# A nanobody against a Flavobacteriia zinc-ribbon protein

The target is a DUF2116 family Zn-ribbon domain-containing protein from Flavobacteriia, or possibly one domain of it. The nanobody's site is a patch of strands bearing aromatic, aliphatic and lysine side chains, bordered by polar loops.

Target sequence: MEFCLECGDKILGRSDKKFCNDSCRNSYNNRQRKASTQELRKINDVLRKNFCILRELPFVDNIYKTNKPSLERLGFSFTYFTHIVTYKNGAEYRFVYSFGYKLGEDDFVLVVKK

Starting nanobody: AVQLQASGGGFVQPGGSLRLSCAASGFIDSVDAMGWFRQAPGKEREFVSAIFLSSGKTYYADSVKGRFTISRDNSKNTVYLQMNSLRAEDTATYYCAALEIGSVSIESDYQYWGQGTQVTVSS

Folding the sequences together gives this model.
Amino acid sequence: MEFCLECGDKILGRSDKKFCNDSCRNSYNNRQRKASTQELRKINDVLRKNFCILRELPFVDNIYKTNKPSLERLGFSFTYFTHIVTYKNGAEYRFVYSFGYKLGEDDFVLVVKK
Amino acid sequence: AVQLQASGGGFVQPGGSLRLSCAASGFIDSVDAMGWFRQAPGKEREFVSAIFLSSGKTYYADSVKGRFTISRDNSKNTVYLQMNSLRAEDTATYYCAALEIGSVSIESDYQYWGQGTQVTVSS
Repeated sequence: MEFCLECGDKILGRSDKKFCNDSCRNSYNNRQRKASTQELRKINDVLRKNFCILRELPFVDNIYKTNKPSLERLGFSFTYFTHIVTYKNGAEYRFVYSFGYKLGEDDFVLVVKK
Repeated sequence: AVQLQASGGGFVQPGGSLRLSCAASGFIDSVDAMGWFRQAPGKEREFVSAIFLSSGKTYYADSVKGRFTISRDNSKNTVYLQMNSLRAEDTATYYCAALEIGSVSIESDYQYWGQGTQVTVSS
């Protein structure tokens, strides 16, 4: 009944205490908040990683030609992106913020910096 | 939408010169580059030259390097192709195109196309 919700140690003092100290209380509250937004953070972490990968590509004239296995080897995930734009010529580009990519035949990927 | 109007074609003797113009109108703020392609009878349309509108950086097919010069006048939303030392092999319909996204040298990447203008190089 008188055990810290974070570390499990016995709490001395009043029966209404839930934590040993402020450190345990802060750790518990941070973990609860993290759990309640876990899916948001998971997806945002993937998008952030994807953005960093595309940003660091060696673009020439705002384009970089690559393939799916090469991007995946860098840790890129094709599961999540921010939006899709279909252009007048019919080309469909997926975007991770300002970086677009188009999927072609034989795992070809054209990456474009906007 | 973006509309492109190409002009300046004609007949010229080998060794002569022509200047093509391509005027862009409509929602041009989204256009990164403008380019020229050409198609001779019975052949595939091929890349000739392109220019990025913001930076002015230029690109040329190997077959036209040193003979053709692409330039821009952003105040008129117009791109020019100065064609010097013309050869019979340059005979083609020349098409202006606008690129919002993609590679400047790849025909299928261009989103907007103008009508062609005929260039004929003959003795």

Numbering runs sequentially along each chain, without an antibody scheme. Every structure and every effect on binding described here comes from computation, not from experiment.

In the starting model, CDR3 lays Ile101 against target Tyr87, Tyr93, Phe95, Val112 and Lys114, while its later residues follow the target's Lys88–Asn89 loop. CDR2 gathers around target Asp61, and Asp32 of CDR1 pairs with target Lys114. Each trial is compared with the baseline, the best design up to that point.

## The CDR3 tip and the CDR2 edge

Trial 1, I101L/S103A, is predicted to weaken binding. In the baseline, binder Ile101 fills the aromatic patch and Ser103 just brushes target Ile63 and Leu110. Leucine is as hydrophobic as isoleucine but branches farther from the backbone, so shape may matter here. The variant has no reliable pose, however, and the two changes cannot be separated.

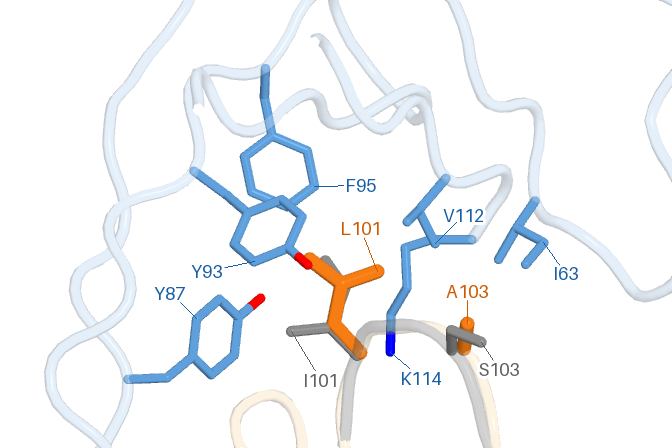
I101L/S103A laid onto the earlier pose, with old side chains gray, new ones orange and target residues, including Tyr87, Tyr93 and Val112, blue. Only one of the repeated predictions is pictured each time, with dashes for its possible hydrogen bonds; the text follows the consensus of the predictions, so the two can differ.

Trial 2, F52Y/S105T, ranks better, and both changes enter the baseline. Binder Tyr52 rests against target Asp61 as the phenylalanine did, and binder position 105 has no lasting contact before or after. The salt bridge from binder Asp32 to target Lys114 is lost. A more polar ring may suit the acidic edge, but the contacts do not explain the gain.

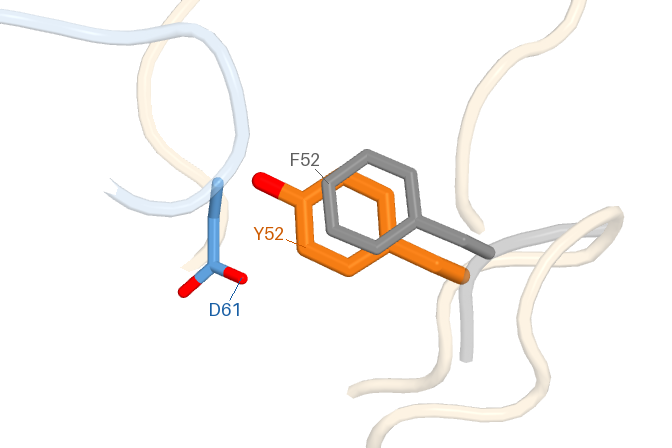
F52Y beside target Asp61.

Trial 3 makes G102D/Y112F, which is expected to hurt badly. Binder Gly102 skims target Ile63, Tyr93, Leu110 and Val112, and binder Tyr112 leans on target Lys88. The variant cannot be placed with confidence. Phenylalanine keeps the ring, so the likelier problem is a carboxylate shedding water against a greasy surface, though that is an inference.

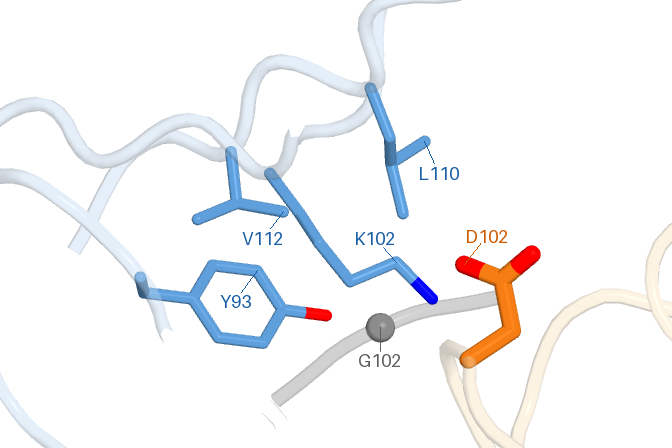
G102D with target Tyr93, Lys102, Leu110 and Val112.

## The salt bridges and their partners

With I101M/D109P, trial 4 ranks far worse and gives no dependable pose. Baseline Asp109 makes a salt bridge to target Lys102 and a backbone hydrogen bond with target Asn89. Proline removes the charge and constrains the backbone, while methionine replaces the binder's compact Ile101 with a more flexible chain. Either could unseat CDR3.

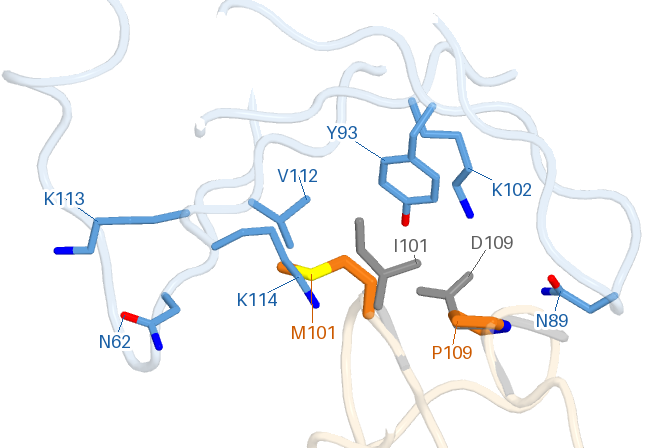
I101M/D109P superposed on the earlier pose, near target Asn89, Tyr93, Lys102 and Val112.

Trial 5, K57R/D109Q, is much less likely to bind, by the model. Both baseline residues form salt bridges, Lys57 to target Asp61 and Asp109 to target Lys102. Arginine keeps its position's charge whereas glutamine is neutral, which casts suspicion on D109Q. Without a trustworthy pose, that remains a chemical argument.

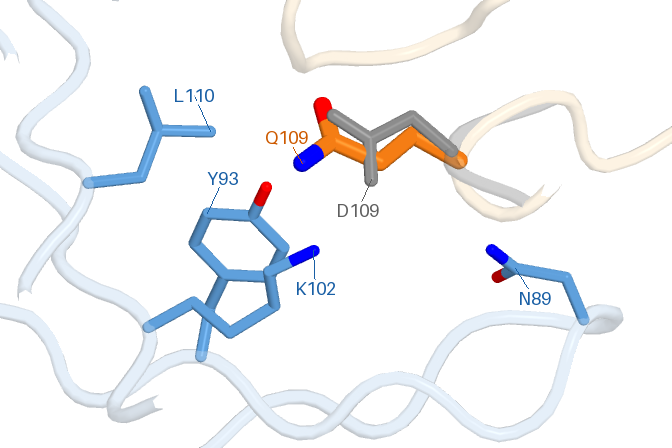
D109Q laid onto the earlier pose, with target Asn89, Tyr93, Lys102 and Leu110.

## CDR3 over the strands

In trial 6, G102A/Y112K is predicted to weaken binding. The nanobody adopts a different pose, in which neither Ala102 nor Lys112 holds a steady contact. Even a methyl group may be awkward where the binder's glycine passes over the strands. Alternatively, a lysine replacing the ring beside target Lys88 could be repelled by its like charge.

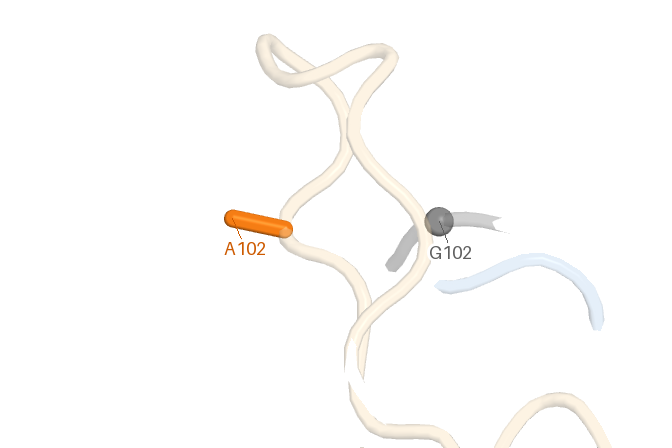
G102A, with the old binder laid onto the new pose and no target residue near enough to draw.

Trial 7, Y59D/G102R, ranks far worse, and the model finds no convincing placement. Baseline Tyr59 hydrogen-bonds to target Asp61, so aspartate there would shorten the reach and bring acid toward acid. Arginine in place of binder Gly102 would add bulk and charge over mostly hydrophobic strands. Both are plausible liabilities.

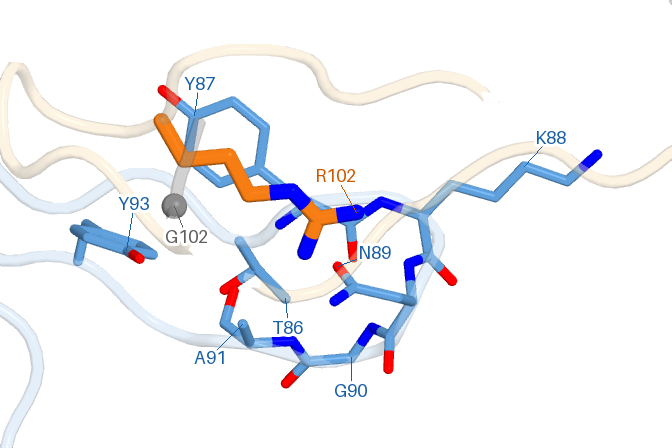
G102R superposed on the earlier pose, with target residues including Tyr87, Lys88, Asn89 and Tyr93.

Y59E/G102L, in trial 8, is expected to weaken binding greatly. Again the pose is unresolved. Leucine should suit target Leu110 and Val112 chemically, so the outcome may mean that binder position 102 needs glycine's small size or backbone freedom. But glutamate replacing binder Tyr59 near target Asp61 could also account for the loss.

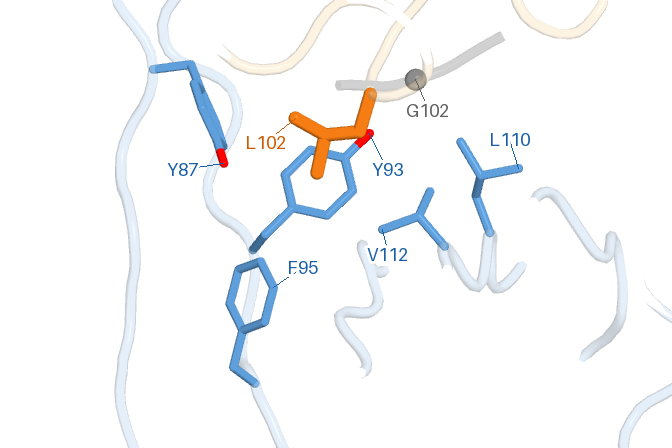
G102L among target Tyr87, Tyr93, Phe95, Leu110 and Val112.

## Along the target's Asn89 loop

Trial 9 introduces L53P/S108D and ranks worse. Binder position 53 has no persistent contact as leucine or proline, and binder Asp108 keeps the serine's backbone hydrogen bond with target Asn89. The contacts therefore leave the drop unexplained. Proline might strain CDR2, or the new acid might sit poorly next to the binder's own Asp109.

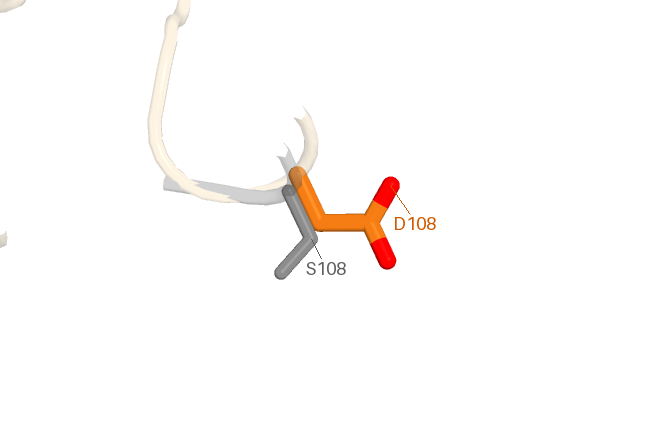
S108D, with no target residue close enough to be shown.

Trial 10, S103I/Q111T, leaves predicted binding about the same, and the baseline stands. Binder Ile103 settles against target Leu110, which serine only grazed, while binder Thr111 lies against target Tyr87 and Asn89 as glutamine did. Both changes may be neutral, or better packing at one position may offset a shorter side chain at the other.

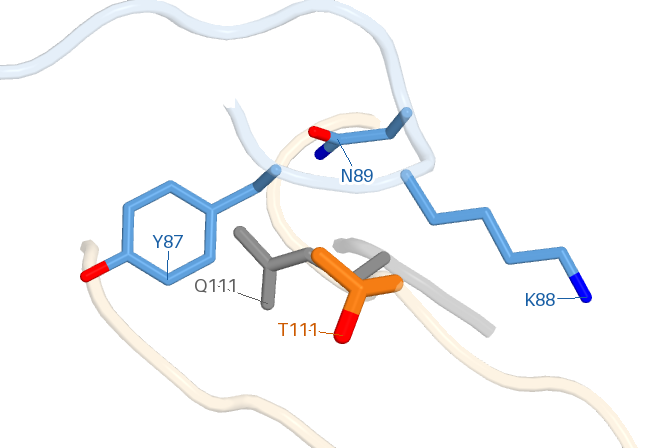
Q111T beside target Tyr87, Lys88 and Asn89.

## Around the aromatic patch

For trial 11, G102R/S103Q, the prediction is much weaker binding. Two small binder residues that lightly touch the strands around target Ile63 and Leu110 become long and polar, and no credible pose results. Crowding at the CDR3 tip is a reasonable reading, consistent with the other replacements of its glycine.

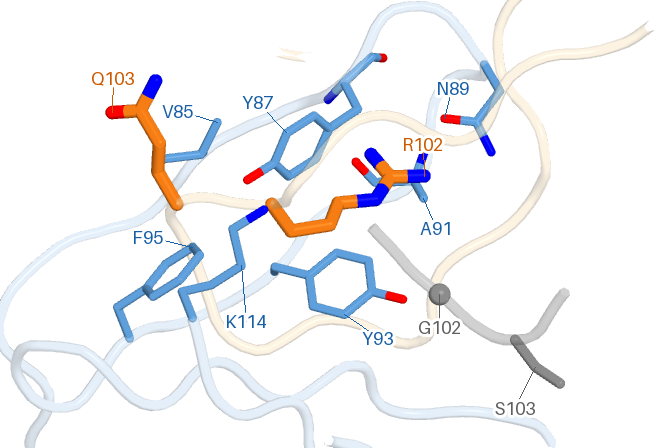
G102R/S103Q laid onto the earlier pose, near target Tyr87, Tyr93, Phe95 and Lys114.

Trial 12, E100I/Y112E, is expected to hurt severely, and its pose is uncertain. Baseline Glu100 lies against target Tyr87 and has a backbone hydrogen bond with target Lys114, an arrangement that a branched, uncharged residue might disturb. Glutamate at binder position 112 could in principle pair with target Lys88, but it gives up the ring that lay along that lysine.

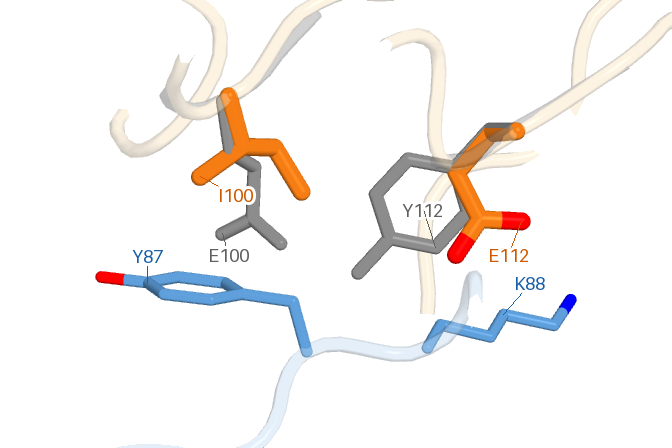
E100I/Y112E superposed on the earlier pose, with target Tyr87 and Lys88.

Trial 13 combines E100R/I101L and ranks far worse. In the baseline, these neighbours both engage target Tyr87 and Lys114, while the variant has no secure placement. Reversing the charge near a lysine is probably unfavourable. I101L has now appeared in two poorer variants, although never alone.

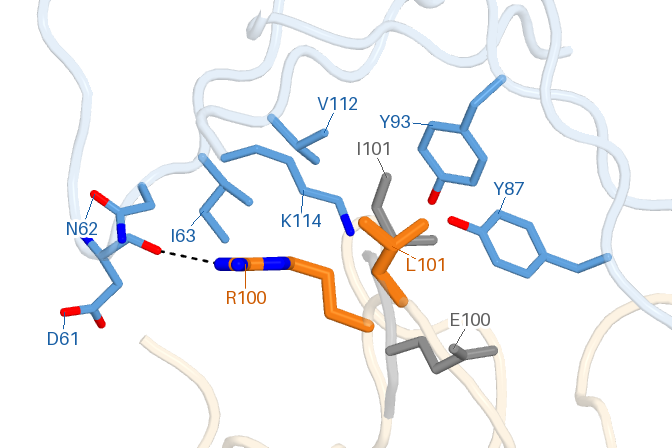
E100R/I101L with target residues including Tyr87, Tyr93, Val112 and Lys114.

## The flanks of the site

In trial 14, K57R/S103I is predicted to strengthen binding greatly, and the pair joins the baseline. Binder Arg57 keeps the packing and salt bridge with target Asp61, and binder Ile103 presses on target Lys65 and Leu110, where serine hardly reached. Elsewhere, binder Gln111 gains a hydrogen bond to target Asn89, and binder Ile101 loses contact with target Lys114.

Isoleucine plausibly covers more nonpolar surface, including the lysine's aliphatic stem, and arginine's guanidinium suits a carboxylate. Yet K57R ranks far worse alongside D109Q, and S103I brings no net gain alongside Q111T. Those partners may have masked a benefit, or these two changes may work together, so neither gets sole credit.

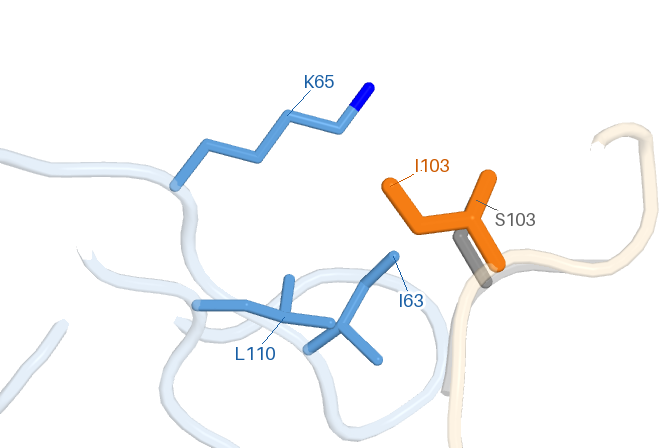
S103I with target Ile63, Lys65 and Leu110.

Trial 15, S108R/Y112N, is less likely to bind, by the model. Binder Arg108 retains the backbone hydrogen bond with target Asn89, but the bond from binder Gln111 to that residue disappears. Binder Asn112 hydrogen-bonds to target Lys88 in place of the tyrosine's packing. The new polar contact apparently does not repay what is lost.

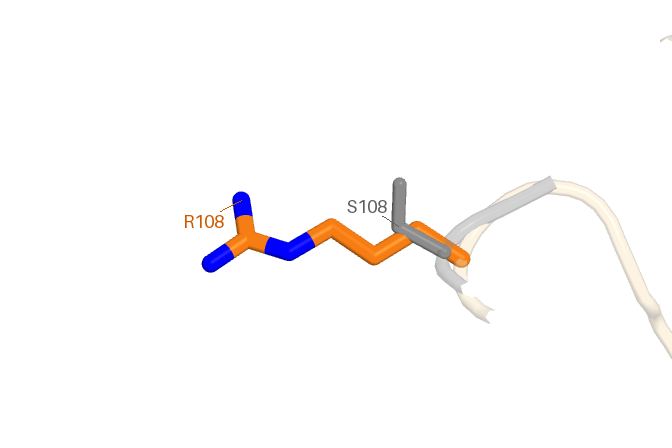
S108R, with no target residue within drawing range.

Trial 16 makes R57H/G102M and ranks far worse, with no reliable pose. Histidine is shorter than arginine and mostly neutral, so it would probably forfeit the salt bridge to target Asp61. Methionine adds bulk where binder Gly102 skims target Ile63, Tyr93 and Leu110. The loss could stem from either.

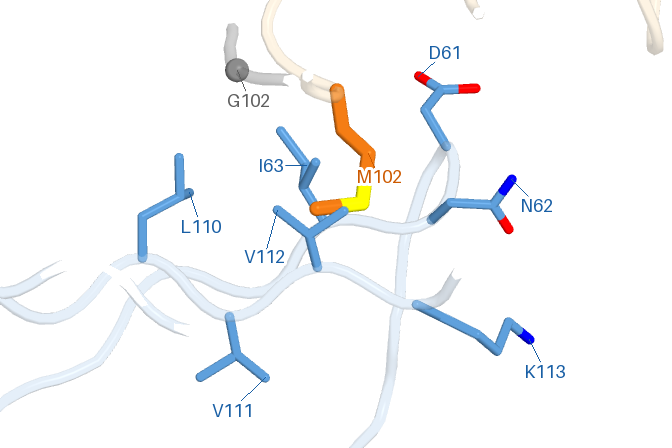
G102M laid onto the earlier pose, with target residues including Asp61, Ile63, Leu110 and Val112.

## The whole interface

The best design of the series comes from trial 14 and carries F52Y/K57R/S103I/S105T. It ranks far better than the start, and its interface is predicted with moderate confidence.

Final nanobody: AVQLQASGGGFVQPGGSLRLSCAASGFIDSVDAMGWFRQAPGKEREFVSAIYLSSGRTYYADSVKGRFTISRDNSKNTVYLQMNSLRAEDTATYYCAALEIGIVTIESDYQYWGQGTQVTVSS

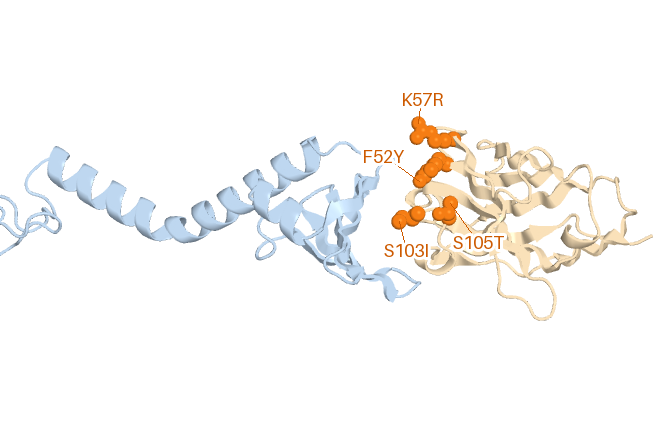
The final complex, with the target pale blue, the binder pale orange and side chains that differ from the start as orange spheres.

Because the changes come in pairs, preferences at single positions are inferences. At the centre, the predictions favor a glycine between two branched hydrophobic residues. Binder Ile101 sits on target Tyr87, Tyr93 and Val112, binder Gly102 passes over the strands, and binder Ile103 covers target Lys65 and Leu110.

Around that core, they favor complementary polar groups. Target Asp61 takes a ring, a positive charge and a hydrogen bond from binder Tyr52, Arg57 and Tyr59, respectively. Binder Asp109 supplies an acid for target Lys102, and binder Glu100 lies by target Tyr87 and Lys114. Target Asn89 is held by binder Gln111 and by backbone hydrogen bonds with binder Ser108 and Asp109, while binder Tyr112 offers target Lys88 an aromatic face.

The predictions argue against any side chain at binder position 102, where every variant tried ranks worse. They also discourage, in the binder, leucine or methionine at 101, acids at 59, a charged residue at 108, replacing Tyr112, and giving up the positive charge at 57 or the negative charges at 100 and 109.